# Designing an antibody Fv against a PIN domain-containing protein

The target is a PIN domain-containing protein from Actinomycetota: MIYVDGTALCRFLPGVRYFDEFNDFAVPRIHELATTQLGFTELRQAAELYPRDQKAAAFDVVEMVRGAIPVIRFSEHNVSVSTHAVAVLKPFAALHLGAAVAHSQIHAILTYDAELARAAELYELQVLSPGLAPGWHNVTGA

The starting Fv, numbered sequentially along each chain, is the first baseline: VH: QVQLVQSGAEVKKPGSSVKVSCKASGGSFNGLAIHWVRQAPGQGLEWIGRIYPLLVYKNYNQKFKGRATITADKSTSTAYMELSSLRSEDTAVYYCARQPFKRYSPMDYWGQGTLVTVSS VL: QIQLTQSPSSLSASVGDRVTITCSASSSISFIYWYQQKPGKAPKAWIYYTSNLQSGVPSRFSGSGSGTDYTLTISSLQPEDFATYYCQQESGSTVTFGGGTKVEIK

All structures and binding effects described here are inferred by computation, not observed in experiments.

## The loops around target His31 and the neighbouring surface

Round 1 combines heavy V56L, heavy R103P and light F31Y. Heavy Val56 grazes target Phe19, and light Phe31 rests on target His31. Heavy Arg103 hydrogen-bonds to that histidine's backbone and lies against target His31, Ala68 and Pro70. Our model estimates that the edits greatly diminish binding. No reliable pose emerges, although proline plainly cannot supply the arginine's hydrogen bond.

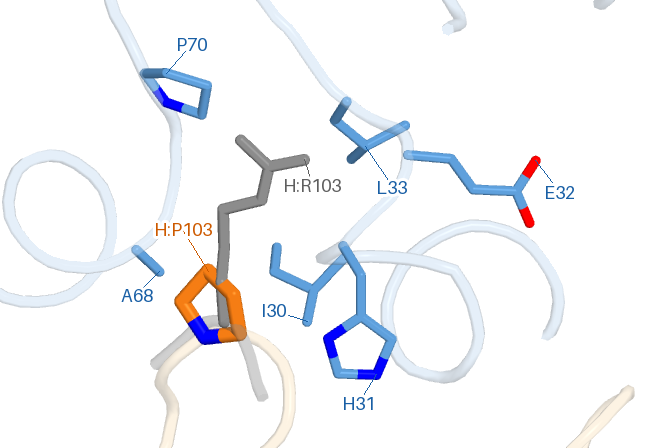
Heavy R103P is shown near target His31, Ala68 and Pro70, with the old side chain gray, the new one orange and target residues blue. Throughout, dashed lines are the polar contacts of just the one model drawn; only those that persist from model to model count as bonds in the text.

Round 2 pairs heavy R103N with light F31V, replacing the arginine and phenylalanine that meet target His31. Against the baseline, this variant loses heavily on predicted affinity. Its placement is uncertain, but both new side chains are shorter and may leave the histidine poorly covered.

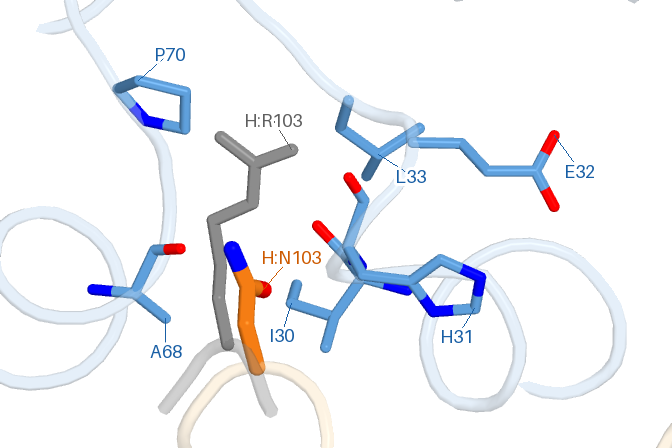
Heavy R103N is shown beside target His31, Ala68 and Pro70.

Round 3 introduces heavy L54V, F101Y and Y104E. Heavy Leu54 contacts target Asp60, Val61 and Met64, while heavy Phe101 sits among target Phe12, Val27, Ile30, Met64, Val65 and Ala68. Heavy Tyr104 leans on target His31 and hydrogen-bonds to its backbone. It seems from the prediction that the variant binds far less strongly than the baseline. No dependable structure results, though adding a hydroxyl to the nonpolar pocket around heavy Phe101 could be costly.

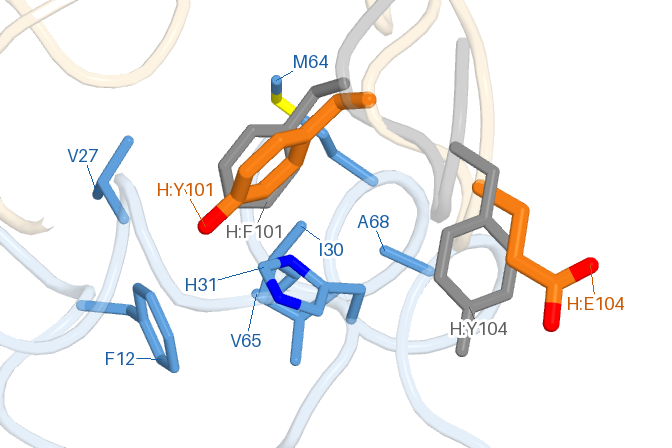
Heavy F101Y and Y104E are shown with target Phe12, Ile30, His31 and Met64.

Round 4 makes heavy G31V, heavy N59Y and light F31T. Heavy Gly31 and Asn59 only brush target Met64 and Asp24, respectively, whereas light Phe31 lies against target His31. Our model estimates that these edits sharply reduce binding. The new contacts cannot be assigned. Added bulk at the rim and loss of the light-chain ring are both possible causes.

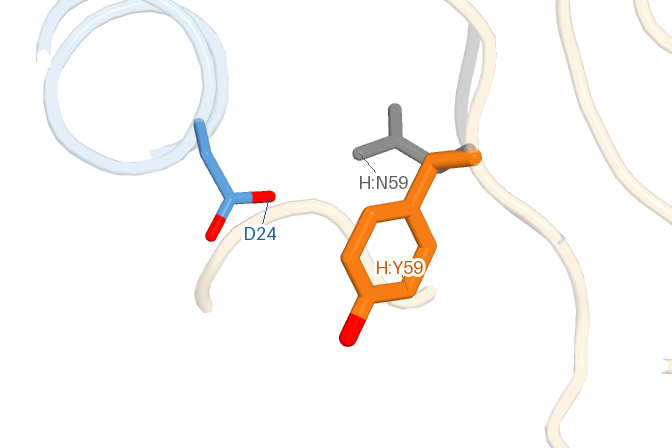
Heavy N59Y is shown near target Asp24, with the variant laid onto the baseline's pose.

Round 5 tests heavy R103P and light F31Y, both at residues touching target His31. Against the baseline, the variant loses on predicted affinity, and it has no trustworthy pose. The loss is milder than in round 1, which suggests that heavy V56L is an added burden in this particular background.

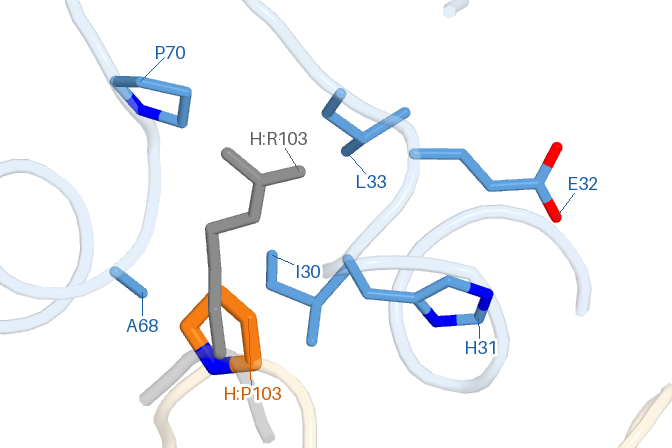
Heavy R103P is shown with target Ile30, His31 and Ala68.

Round 6 brings together heavy N59Y, heavy R103Q and light S93G. Heavy Asn59 skims target Asp24, light Ser93 skims target Asp24 and Pro28, and heavy Arg103 bonds to the backbone of target His31. The modelled variant seems to bind much less strongly than the baseline. Its geometry is unresolved. Glutamine can donate hydrogen bonds but lacks arginine's reach and charge, although its effect cannot be separated from the others.

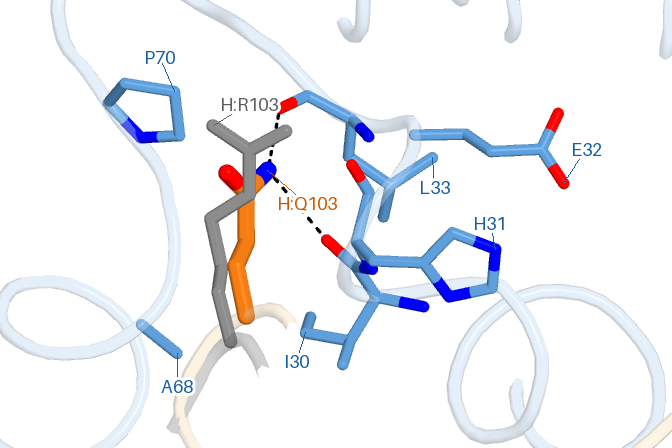
Heavy R103Q is shown near target His31, Ala68 and Pro70.

## The hydrophobic patch and its borders

Round 7 applies heavy Y57L, F101L and K102G. Heavy Tyr57 lies along target Phe19, Asn23 and Asp24, hydrogen-bonding to the aspartate. Heavy Phe101 occupies the nonpolar pocket, and heavy Lys102 grazes target Ile30 and Ala68. Our model estimates a steep fall in binding. It offers no firm pose, but leucine cannot reproduce the tyrosine's hydrogen bond and may fill the pocket less well than phenylalanine.

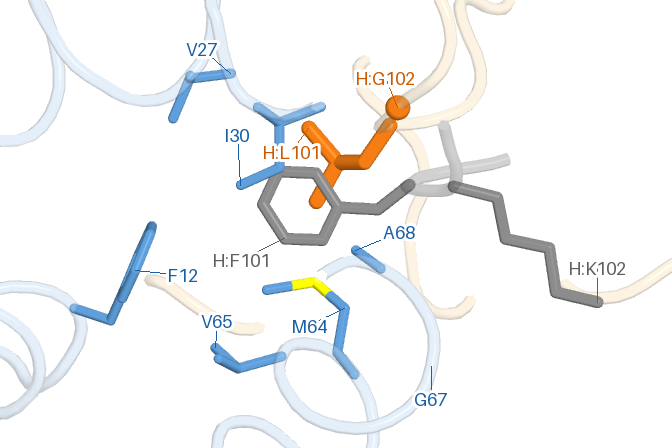
Heavy F101L and K102G are shown among target Phe12, Ile30, Met64 and Ala68.

Round 8 combines heavy L55F, heavy F101T and light F31Y. Heavy Leu55 touches target Val61 and Met64 beside the pocket holding heavy Phe101, and light Phe31 meets target His31. Against the baseline, the variant loses by a wide margin on computed affinity. It cannot be placed reliably. Small, polar threonine is probably a poor substitute for a buried ring, and the starting design remains the baseline.

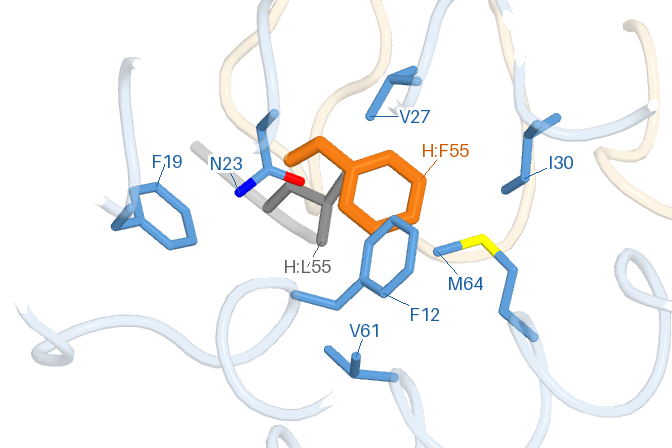
Heavy L55F is shown with target Phe12, Phe19, Val61 and Met64.

Round 9 pairs heavy Y52W with heavy R103P. Heavy Tyr52 rests on target Val27, while heavy Arg103 spans target His31, Ala68 and Pro70. It seems that this variant binds far more strongly than the baseline in the model, and both edits are carried forward.

Heavy Trp52 stays on target Val27, heavy Pro103 sits against target His31 and Ala68, and light Glu90 now meets target Pro28. Heavy Phe101 loses its contact with target Val27, and the hydrogen bonds from heavy positions 103 and 104 to the backbone of target His31 disappear, so they appear dispensable here. The broader indole may cover the valine better, and proline may stiffen CDR-H3 in a useful shape. Since heavy R103P also appears in the losses of rounds 1 and 5, the tryptophan or the pairing may be decisive, but neither edit is tested alone.

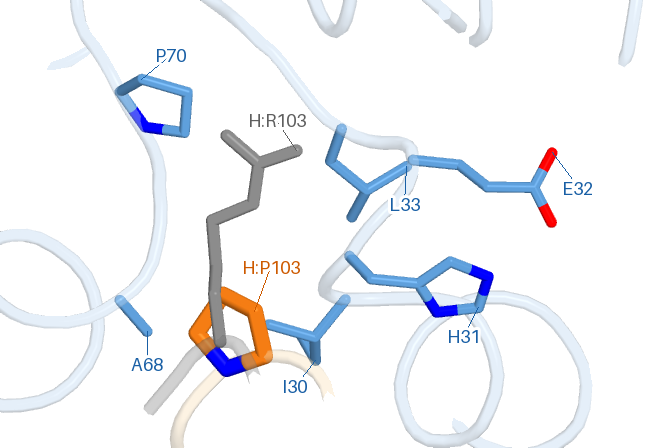
Heavy R103P is shown beside target Ile30, His31, Ala68 and Pro70.

## The light-chain edge and CDR-H2

Round 10 makes heavy Y104N, light F31L and light S93D. Heavy Tyr104 and light Phe31 both lie against target His31, and light Ser93 brushes target Asp24. Our model estimates that the edits greatly weaken binding relative to the new baseline. Light Leu31 keeps the histidine contact, but heavy Asn104 scarcely reaches it, and light Asp93 sits close to target Asp24. Lost aromatic contact and repulsion between carboxylates are the likely costs.

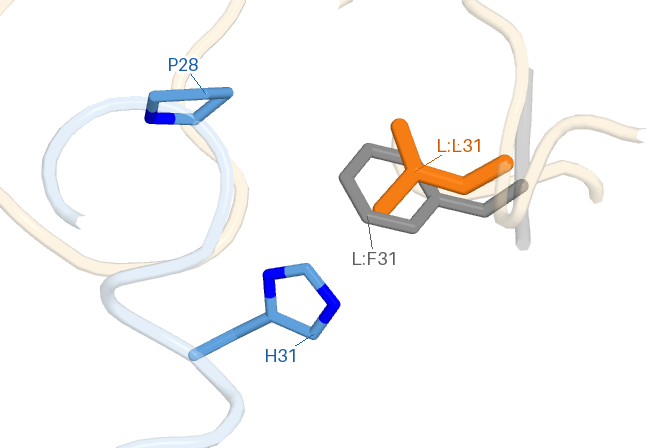
Light F31L is shown with target Pro28 and His31.

Round 11 introduces heavy L54Y, light F31V and light S93G. Heavy Leu54 covers target Asp60, Val61 and Met64, light Phe31 meets target His31, and light Ser93 skims target Asp24. Against the baseline, the variant loses on predicted affinity. Heavy Tyr54 retains only target Asp60, while the edited light residues keep their partners. New contacts from heavy Trp52 to target Met64 and light Tyr49 to target His31 apparently fail to compensate. Leucine may fit this helical surface better than a flat ring.

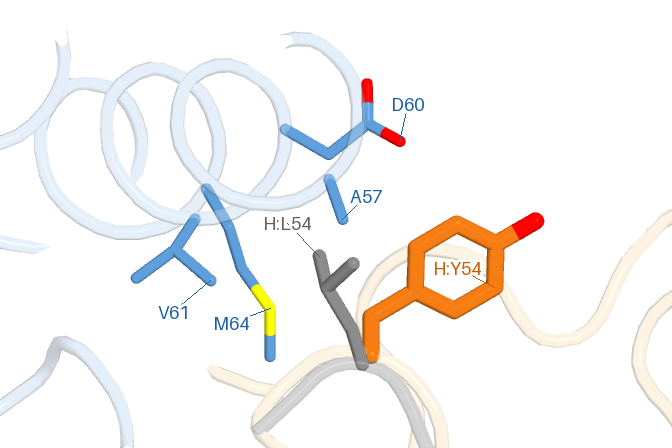
Heavy L54Y is shown near target Ala57, Asp60, Val61 and Met64.

Round 12 combines heavy L55F, heavy K102V and light F31H. Heavy Leu55 contacts target Val61 and Met64, heavy Lys102 grazes target Ile30 and Ala68, and light Phe31 rests on target His31. The variant seems, by computation, to bind far less strongly than the baseline. Heavy Phe55 trades target Val61 for Phe12 and Phe19, heavy Val102 remains peripheral, and light His31 hardly engages target His31. The weakened contacts may outweigh the additions, which also include heavy Phe101 on target Val27 and light Tyr49 on target His31.

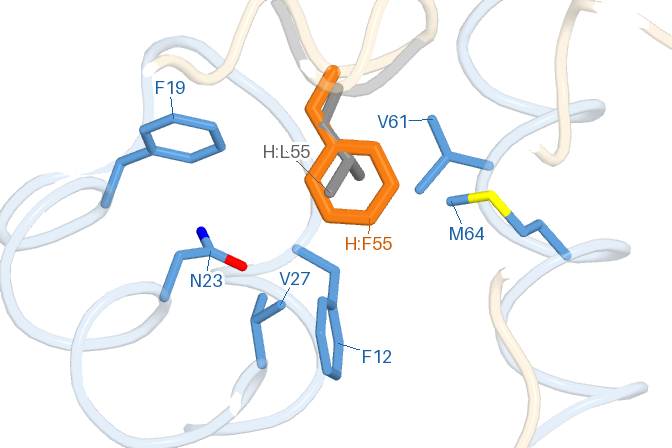
Heavy L55F is shown among target Phe12, Phe19, Val61 and Met64.

## The heavy-chain aromatic contacts

Round 13 pairs heavy F101P with light S93P. Heavy Phe101 nestles among target Phe12, Ile30, Met64, Val65 and Ala68, while light Ser93 lies just within reach of target Asp24. Our model estimates that binding drops steeply. No credible pose is found. Proline would probably leave much of the pocket empty, and either edit could distort its loop.

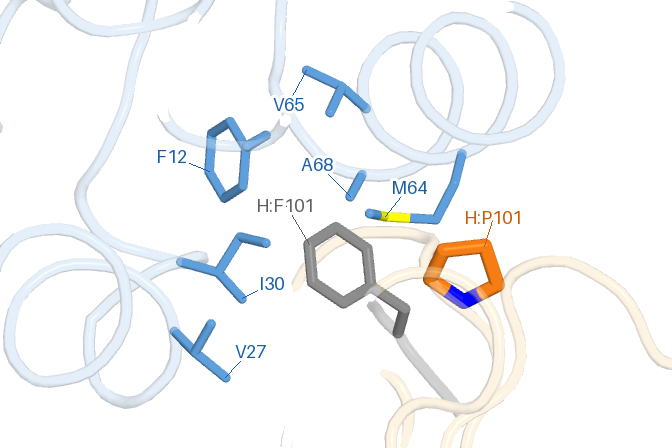
Heavy F101P is shown with target Phe12, Ile30, Met64, Val65 and Ala68.

Round 14 applies heavy W52Y, V56E and Y57H. Heavy Trp52 covers target Val27, and heavy Val56 grazes target Phe19. Heavy Tyr57 lies along target Phe19, Asn23 and Asp24, bonding to the aspartate's side chain and backbone. Against the baseline, the variant loses heavily on modelled affinity. Its contacts are uncertain, but the smaller rings may cover less surface, and histidine may fall short of the aspartate.

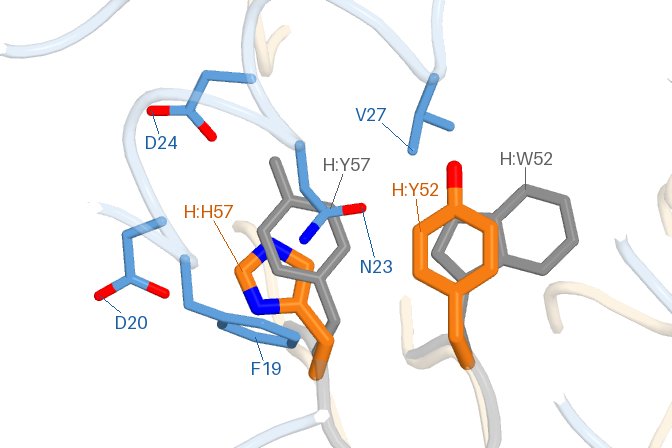
Heavy Y57H and W52Y are shown near target Phe19, Asn23, Asp24 and Val27, with the variant laid onto the baseline's pose.

## CDR-H1 and the rim of the interface

Round 15 makes heavy N30W and Y104N. Heavy Asn30 brushes target Asp60, and heavy Tyr104 leans on target His31. It seems from the prediction that the variant binds much less strongly than the baseline. There is no reliable structure to inspect. Heavy Y104N is shared with round 10, which casts suspicion on removing that ring, although a bulky tryptophan at the rim could also interfere.

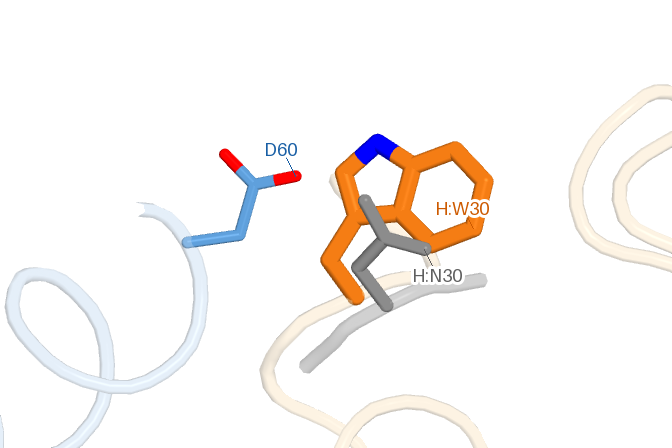
Heavy N30W is shown beside target Asp60.

Round 16 combines heavy F29I, light F31Y and light E90D. Heavy Phe29 has no lasting contact with the target, light Phe31 rests on target His31, and light Glu90 meets target Pro28. Our model estimates that the edits boost binding, and all three enter the baseline.

Light Tyr31 keeps the histidine contact and adds a hydrogen bond to the backbone of target Pro28. Light Asp90 only skims that proline, while light Tyr49 now lies against target His31 and hydrogen-bonds to it. Heavy Ile29 stays out of the interface. The added hydrogen bonds plausibly explain the gain, but light F31Y also occurs in the losses of rounds 1, 5 and 8, so any benefit may depend on the surrounding residues.

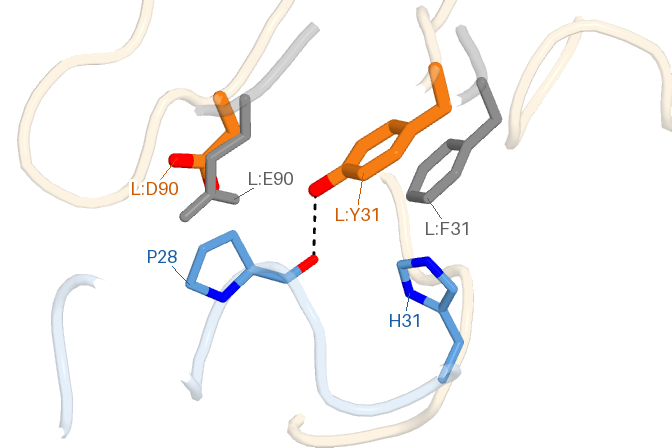
Light F31Y and E90D are shown with target Pro28 and His31.

Round 17 introduces heavy N30S, V56L and M107I. Heavy Asn30 brushes target Asp60 and Met64, heavy Val56 grazes target Phe19, and heavy Met107 makes no persistent contact. Against the baseline, the variant wins on predicted affinity, and its edits are kept. Heavy Leu56 now rests on target Pro14, heavy Ser30 skims only target Met64, and heavy Ile107 remains off the target. Leucine's longer reach may add useful nonpolar contact here, although round 1 shows no such benefit and the accompanying edits could act by shaping the loops.

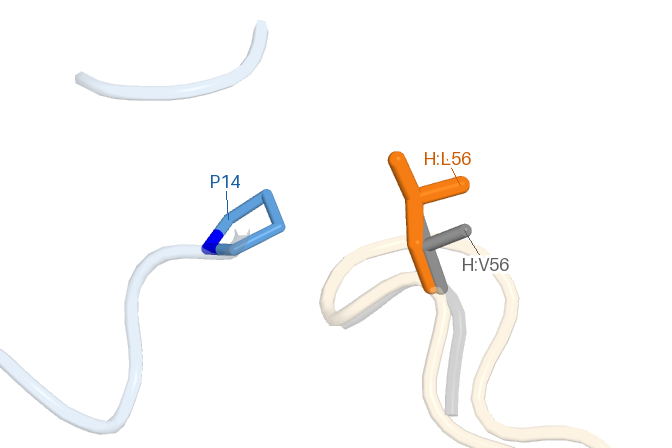
Heavy V56L is shown next to target Pro14.

## The interface as a whole

The best design is that of round 17, which has a confidently modelled interface and is predicted to bind far more strongly than the start. It carries heavy F29I, N30S, Y52W, V56L, R103P and M107I, together with light F31Y and E90D.

Its sequence is: VH: QVQLVQSGAEVKKPGSSVKVSCKASGGSISGLAIHWVRQAPGQGLEWIGRIWPLLLYKNYNQKFKGRATITADKSTSTAYMELSSLRSEDTAVYYCARQPFKPYSPIDYWGQGTLVTVSS VL: QIQLTQSPSSLSASVGDRVTITCSASSSISYIYWYQQKPGKAPKAWIYYTSNLQSGVPSRFSGSGSGTDYTLTISSLQPEDFATYYCQQDSGSTVTFGGGTKVEIK

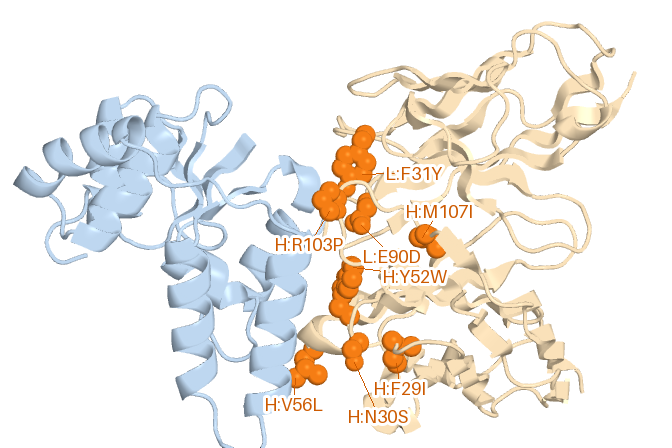
The final complex is shown with the target pale blue, the binder pale orange and side chains that differ from the start as orange spheres.

Because every round changes several residues, preferences at single positions remain inferences. The predictions favor a hydrophobic core, with heavy Phe101 in the pocket formed by target Phe12, Ile30, Met64, Val65 and Ala68. Beside it, they favor aliphatic heavy Leu54 and Leu55 over target Val61 and Met64, and the broad ring of heavy Trp52 on target Val27. In the final setting, heavy Leu56 extends this surface to target Pro14.

Around the core, the predictions favor tyrosines that combine ring contact with hydrogen bonding: heavy Tyr57 at target Asp24, light Tyr31 at target Pro28 and His31, and light Tyr49 at target His31. Heavy Tyr104 also covers that histidine, as does the compact heavy Pro103, which is favored only in designs that also carry heavy Trp52.

The predictions disfavor variants that put smaller or more polar residues at heavy position 101, aromatic rings at heavy 54 or 55, or shorter side chains at heavy 57, heavy 104 or light 31. They likewise argue against a negative charge at light 93, next to target Asp24.